# A nanobody against the Holliday junction resolvase RecU

The starting design is a nanobody that meets RecU with all three CDRs and part of its framework. Every structure and every change in binding described here comes from computer prediction, with nothing measured in the lab.

Target sequence: MNNRRTAASIRRSYTGARSRAEGAGFESIIDNACAYYRSIGLADIEKTPEPMRPIGSPDRAGRFLACYTKQAQPDYKGVLKGGRAINFEAKHTDSDRLTFDRVLTAQALRLSRTEALGGVAFVLCSFSGRAFYRVPWAVWKDMKRLFGRKYITQSDIEIYRVPFAAPGVLLFLEGVKEEQ

Starting nanobody: EVQLVESGGGLVQPGGSLRLSCAASGVTSSNNIMGWFRQAPGKGREFVATHSISGSSYRTNYADSVKGRFTISRDNAGNSVYLQMNSLRAEDTAVYYCLFRGLDPDDLDGNPDYWGQGTQVTVSS

Backbone model:
């Protein structure tokens, strides 16, 4: 059997549970904000399910058998009041940087198509669950040219910082134009 | 509408220096990136240096090929950007283009690139 993508490539074990729990915390923050925006009629945004997750411990020769090589993060898609499309990726890090390749090629194509059609496209970033940024797709995709590197730091994107209202709502759409 | 006027190019010997200037007019965003890119014949446009202003902070970035030789700076008003080029080499020969991009966080899709017409730098004995 020639399956080089066995347990190590598809497993999302709980040995990384702390980092994954912090990422899951970010998803909960976004979900709460989406519910808020829906309740006040400003946006209707839904999370796209992850393409696959391990549902148990894989064995050494077999796996769950539906192997993936990537760690999926949910896409968020919807519409703003007025009908403007919105599409964004959520990326969490406990380090001092987010690298260009954190947005996968398929995700980048979808963000670019949304942007090309006049929609709102961005990467919503979390640094350690404490600071949050709405980085325009036009800036993220161009980071090598704009910042000279294939990664961004908080200082690179400080202008894109989004507020956290008390208690517990991340206002990641603050300042976004509803039309155009 | 942002308009960019470049100057300072010319012919210089290897080891020499030049200072490029780019003046921006029509600027409505105090948070922005300005910078320099270059294009040699038959090649793509290449990053040289950028200077970004975000609130009271700024950041400079350089291509590895020019670090230590080139210095990017701005005037006090922030509407002009300069590139001091020292220790010039033949491989620095190119048309140098000024870039401006606003960083208005409220306009996620309305911050277009503005480019100057280019200024020729030729390093030759």

Numbering runs sequentially along each chain, without an antibody scheme. The binder's I33, F37, F47, T50 and N61 gather around the target's helical R145–F147 and the loop just after it. CDR2 reaches the target's D156 and I159, while CDR3 stretches across Y160 to the strand carrying R134 and P136. The binder's D109 and D113 form salt bridges with the target's R84 and R145, respectively.

Each candidate is made from, and compared with, the best design so far, which I call the template.

## CDR2 beside the target's helix

The first candidate combines T50I with D107N. The binder's T50 hydrogen-bonds to the backbone of the target's L146, while D107 has no steady partner. The pair comes out behind in the prediction, and no reliable pose emerges. Isoleucine lacks threonine's hydroxyl, so losing that bond is a plausible cost, though D107N could also contribute.

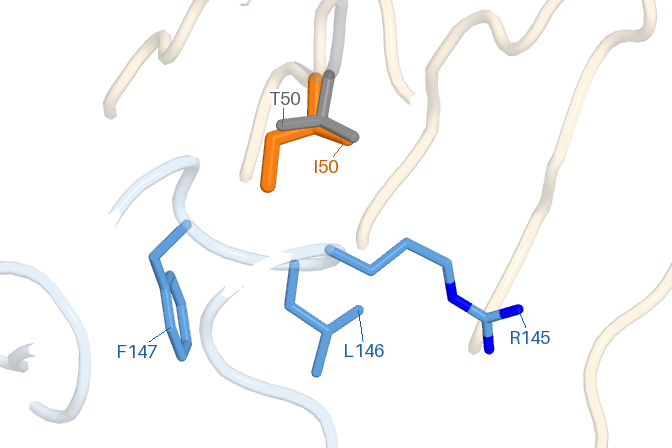
T50I beside the target's R145, L146 and F147, with the old side chain gray, the new one orange and target residues blue. Here and below, any dashes link polar atoms that lie close in one sampled model; the description keeps to bonds found in a majority of the models.

T50F and D107Y put aromatic rings at the same two positions. Predicted affinity is again lower, and the placement is uncertain. Phenylalanine cannot make the bond to L146 either, but both candidates also remove D107, so the blame stays shared.

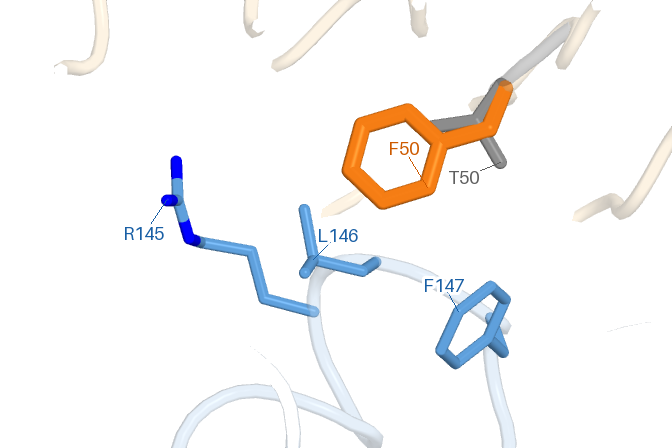
T50F, laid onto the template's pose, near the target's R145, L146 and F147.

## CDR3 and its neighbors

Next come D106G and L108P. The binder's D106 rests on the target's G175, and L108 lies against R134, P136 and V176. These swaps are predicted to diminish binding and leave the docking unresolved. Proline has less reach than leucine and restricts the backbone, while glycine loosens it, so the loop may lose its fit.

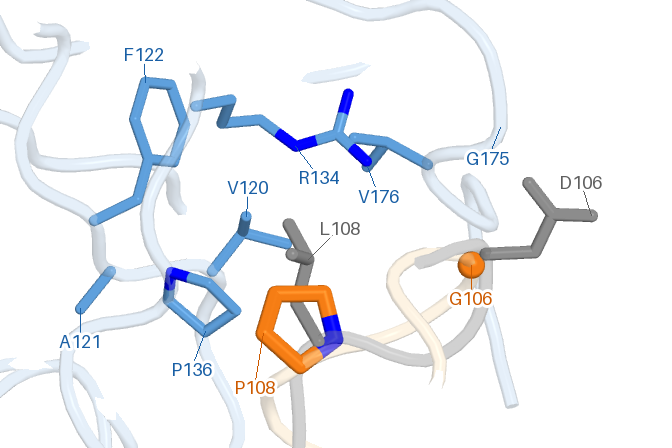
L108P and D106G with target residues including R134, P136, G175 and V176.

I33V and L103S shorten two hydrophobic side chains. I33, in CDR1, sits against the target's L146 and F147, whereas L103 only grazes I159 and Y160. The candidate is expected to reduce affinity, and it has no dependable pose. Either swap could leave a nonpolar patch less well covered.

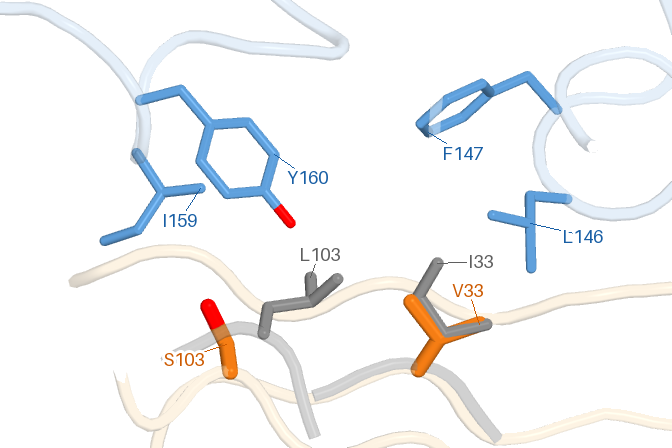
I33V and L103S, laid onto the template's pose, with the target's L146, F147, I159 and Y160.

G110S changes a CDR3 glycine that makes no lasting contact with the target. It falls behind in the prediction, with no settled binding mode. Contacts do not explain this; perhaps the loop needs a backbone conformation that favors glycine.

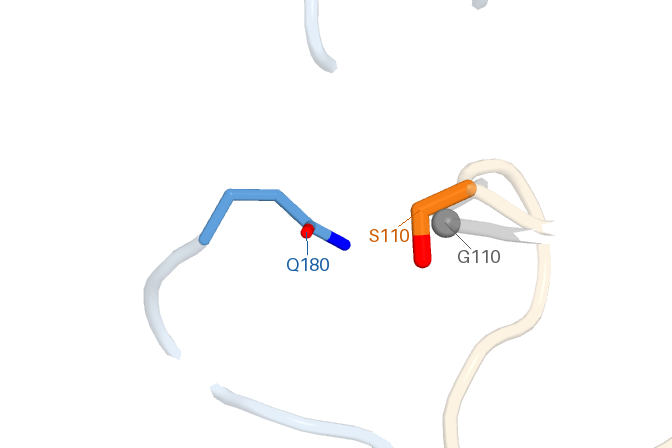
G110S and the target's Q180.

Another candidate pairs S54F with L108P. S54, in CDR2, touches the target's I159 and hydrogen-bonds to its backbone, and L108 covers the patch around P136. Predicted affinity drops, and the complex cannot be placed with confidence. Phenylalanine trades a small hydrogen-bonding group for bulk, but L108P has now appeared in two losing pairs and might account for the result alone.

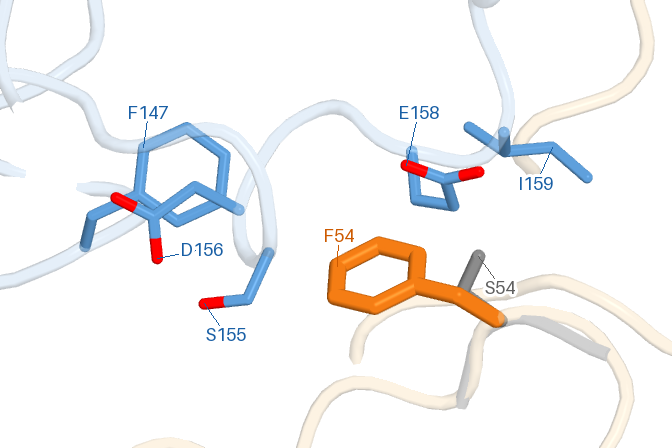
S54F, laid onto the template's pose, among the target's F147, S155, D156, E158 and I159.

## The charged residues of CDR3

R101Y arrives with D109E. The binder's R101 leans on L146, bonds to the backbone of A138 and forms a salt bridge with D142, but it also lies near the target's positive R145. D109 pairs with R84. This candidate comes out far ahead in the prediction and becomes the template.

Y101 keeps only the packing on L146, and E109 retains the bridge to R84. In CDR2, S52 now meets F147 and S54 gains backbone partners at D156 and E158, although T50 loses its bond to L146. The binder's D113 also no longer sits close to the like-charged D142. Relief of repulsion and a better-seated CDR2 probably help, but neither swap is tested alone.

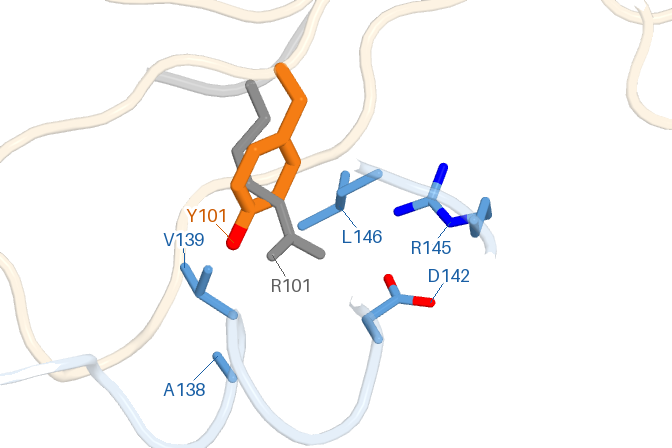
R101Y with the target's A138, V139, D142, R145 and L146.

In this template, the binder's D106 forms a salt bridge with R134 as well as touching G175. The single swap D106Y is predicted to boost binding and is carried forward. Tyrosine gives up the bridge and lies against the target's E174 and G175. A neutral residue may suit the neighborhood of acidic E174 better than aspartate does, and the ring adds some contact.

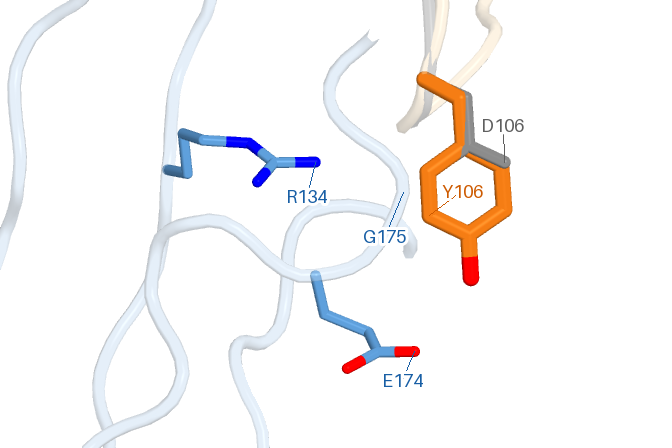
D106Y near the target's R134, E174 and G175.

## Around the target's E158–Y160 loop

G55R and S57R place two arginines in CDR2. G55 just brushes the target's E158 and I159, while S57 rests on S155 and bonds to E158 through both backbone and side chain. Predicted affinity is much lower. R55 does reach E158 and I159, but R57 finds no stable partner, and hydrogen bonds from the binder's S54 and S56 disappear too. Arginine might seem a natural match for glutamate, yet its bulk apparently disrupts a close network of small residues.

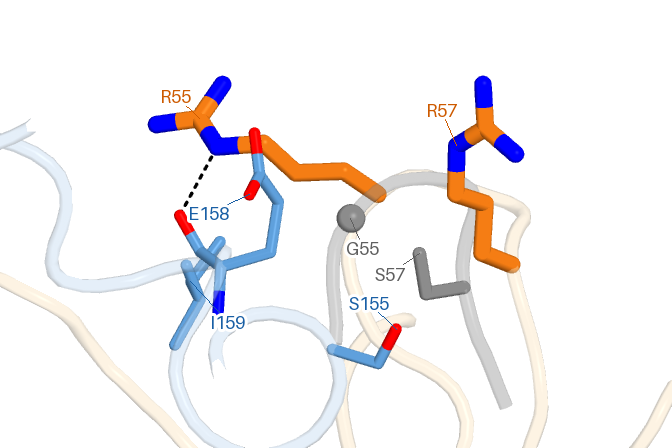
G55R and S57R beside the target's S155, E158 and I159.

L103P replaces a CDR3 leucine that now packs against the target's I159. The swap is expected to reduce affinity sharply, and no trustworthy pose remains. Proline probably costs that hydrophobic contact and may also bend the loop away from its bound shape.

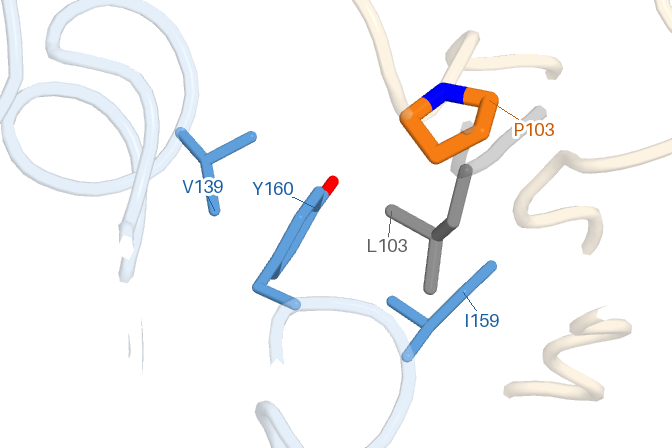
L103P with the target's V139, I159 and Y160.

D104N removes the charge from a binder residue that only skims I159 and Y160. The prediction is essentially unchanged, so the template stays. Asparagine makes the same glancing contact, suggesting that the charge matters little here.

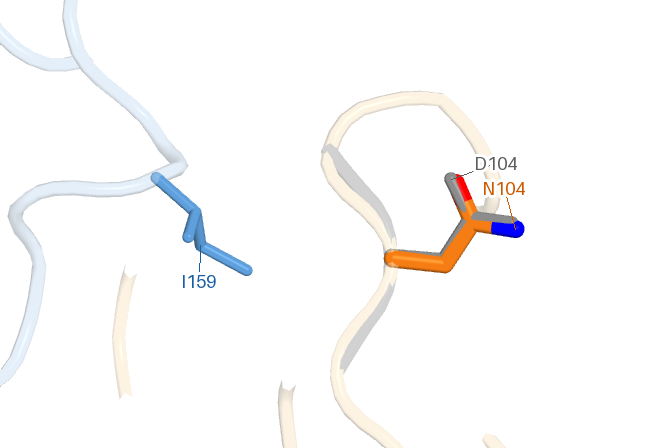
D104N near the target's I159.

## The flanks of the interface

I33L is tried with Y106H. I33 spans the target's L146 and F147, and Y106 covers E174 and G175. Together they come out behind in the prediction. L33 keeps only L146 and H106 only G175, while CDR2 loses some of its hold on S155 and E158. Isoleucine's branching may fit the helix better than leucine's, though the effects cannot be separated.

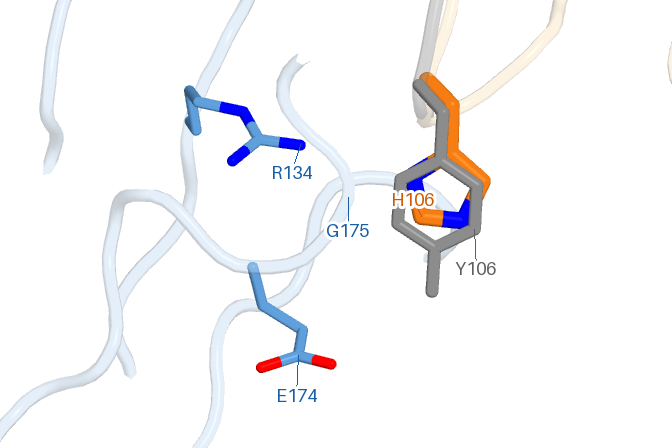
Y106H with the target's R134, E174 and G175.

R59N is combined with Y106S. The binder's R59 forms a salt bridge with D156 but sits near the target's positive R149, and Y106 lies on E174 and G175. The pair is expected to enhance affinity and becomes the template.

N59 hydrogen-bonds to S155 and D156, S106 only brushes G175 and K177, and the binder's L103 gains packing on Y160. Asparagine plausibly keeps a polar link while escaping the repulsion from R149, although its share of the gain is unknown. The ring at 106 is evidently dispensable in this combination.

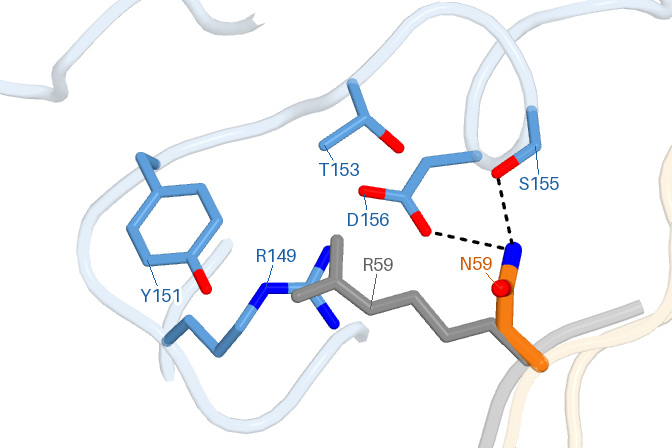
R59N among the target's R149, Y151, T153, S155 and D156.

## Along CDR3

N111H and D113E alter the far end of the loop, where N111 has no consistent contact and D113 pairs with the target's R145. Predicted affinity holds about level, and neither swap is kept. H111 packs against P136 and V139 and bonds to Y160, E113 preserves the salt bridge, and T50 regains its bond to L146. However, the binder's N61 loses packing on R149 and L108 on R134, which may offset the gains.

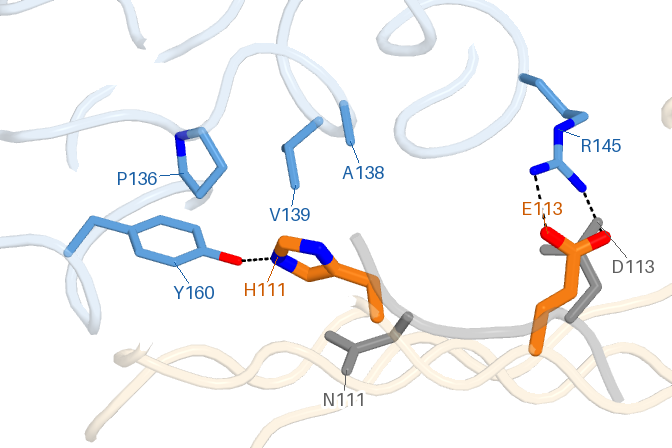
N111H and D113E with the target's P136, A138, V139, R145 and Y160.

G55S and Y101W enlarge a CDR2 glycine at the fringe of E158 and I159 and the tyrosine resting on L146. This pair lands far behind in the prediction, without a credible pose. Tryptophan may be too broad for the site. Alternatively, the CDR2 turn may need glycine, since both candidates that replace G55 fare poorly.

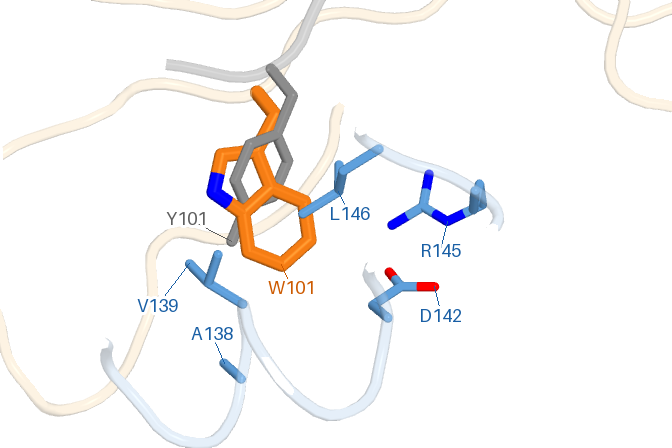
Y101W with the target's A138, V139, D142, R145 and L146.

D104N is tried on the current template, where D104 barely reaches Y160. Again predicted binding hardly moves, and the swap is left out. N104 stays just as marginal, while L103 slips off Y160 and L108 off R134 at no evident cost.

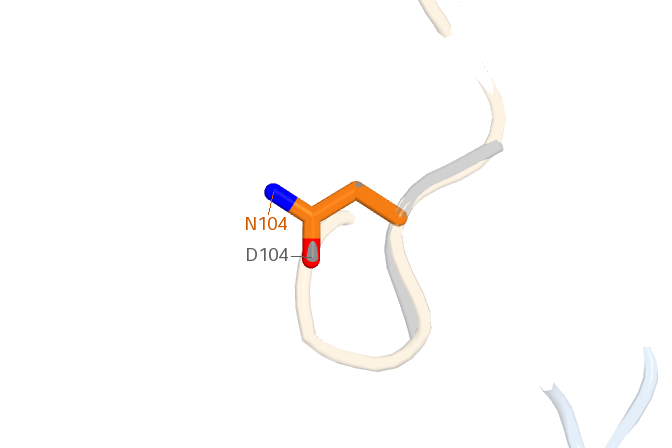
D104N, with no target residue close enough to be drawn.

## What the predictions favor against RecU

The best design carries R59N, R101Y, D106S and D109E relative to the start. Its predicted affinity is much higher, and its modelled interface is confident.

Final nanobody: EVQLVESGGGLVQPGGSLRLSCAASGVTSSNNIMGWFRQAPGKGREFVATHSISGSSYNTNYADSVKGRFTISRDNAGNSVYLQMNSLRAEDTAVYYCLFYGLDPSDLEGNPDYWGQGTQVTVSS

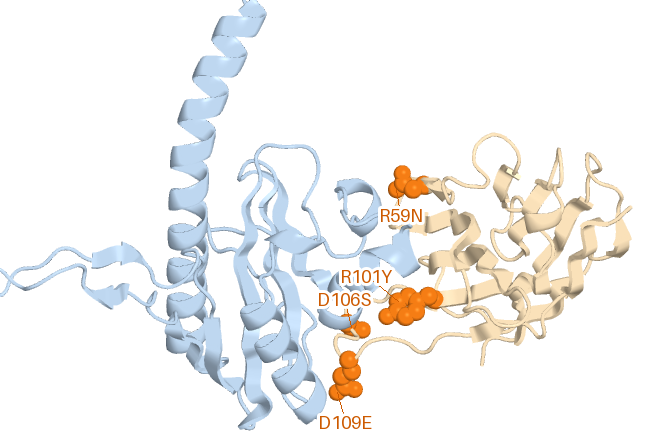
The whole final complex, with the target pale blue, the binder pale orange and the side chains that differ from the start as orange spheres.

The predictions favor hydrophobic cover in three places: the binder's I33 and Y101 on the target's L146–F147 patch, L103 and P105 around I159 and Y160, and L108 around P136. Along the target's S155–I159 stretch they favor small polar residues, with serines at binder positions 54, 56 and 57 and asparagine at 59. Acidic side chains at 109 and 113 answer the target's R84 and R145. Position 106 accommodates neutral tyrosine or serine, and 104 takes aspartate or asparagine equally well.

The models argue against proline at binder position 103 and serine in place of G110. On the weaker evidence of paired swaps, they also discourage proline at 108, replacing G55, tryptophan at 101, bulky residues in CDR2, and arginines near the target's R145 or R149, even when these offer a salt bridge.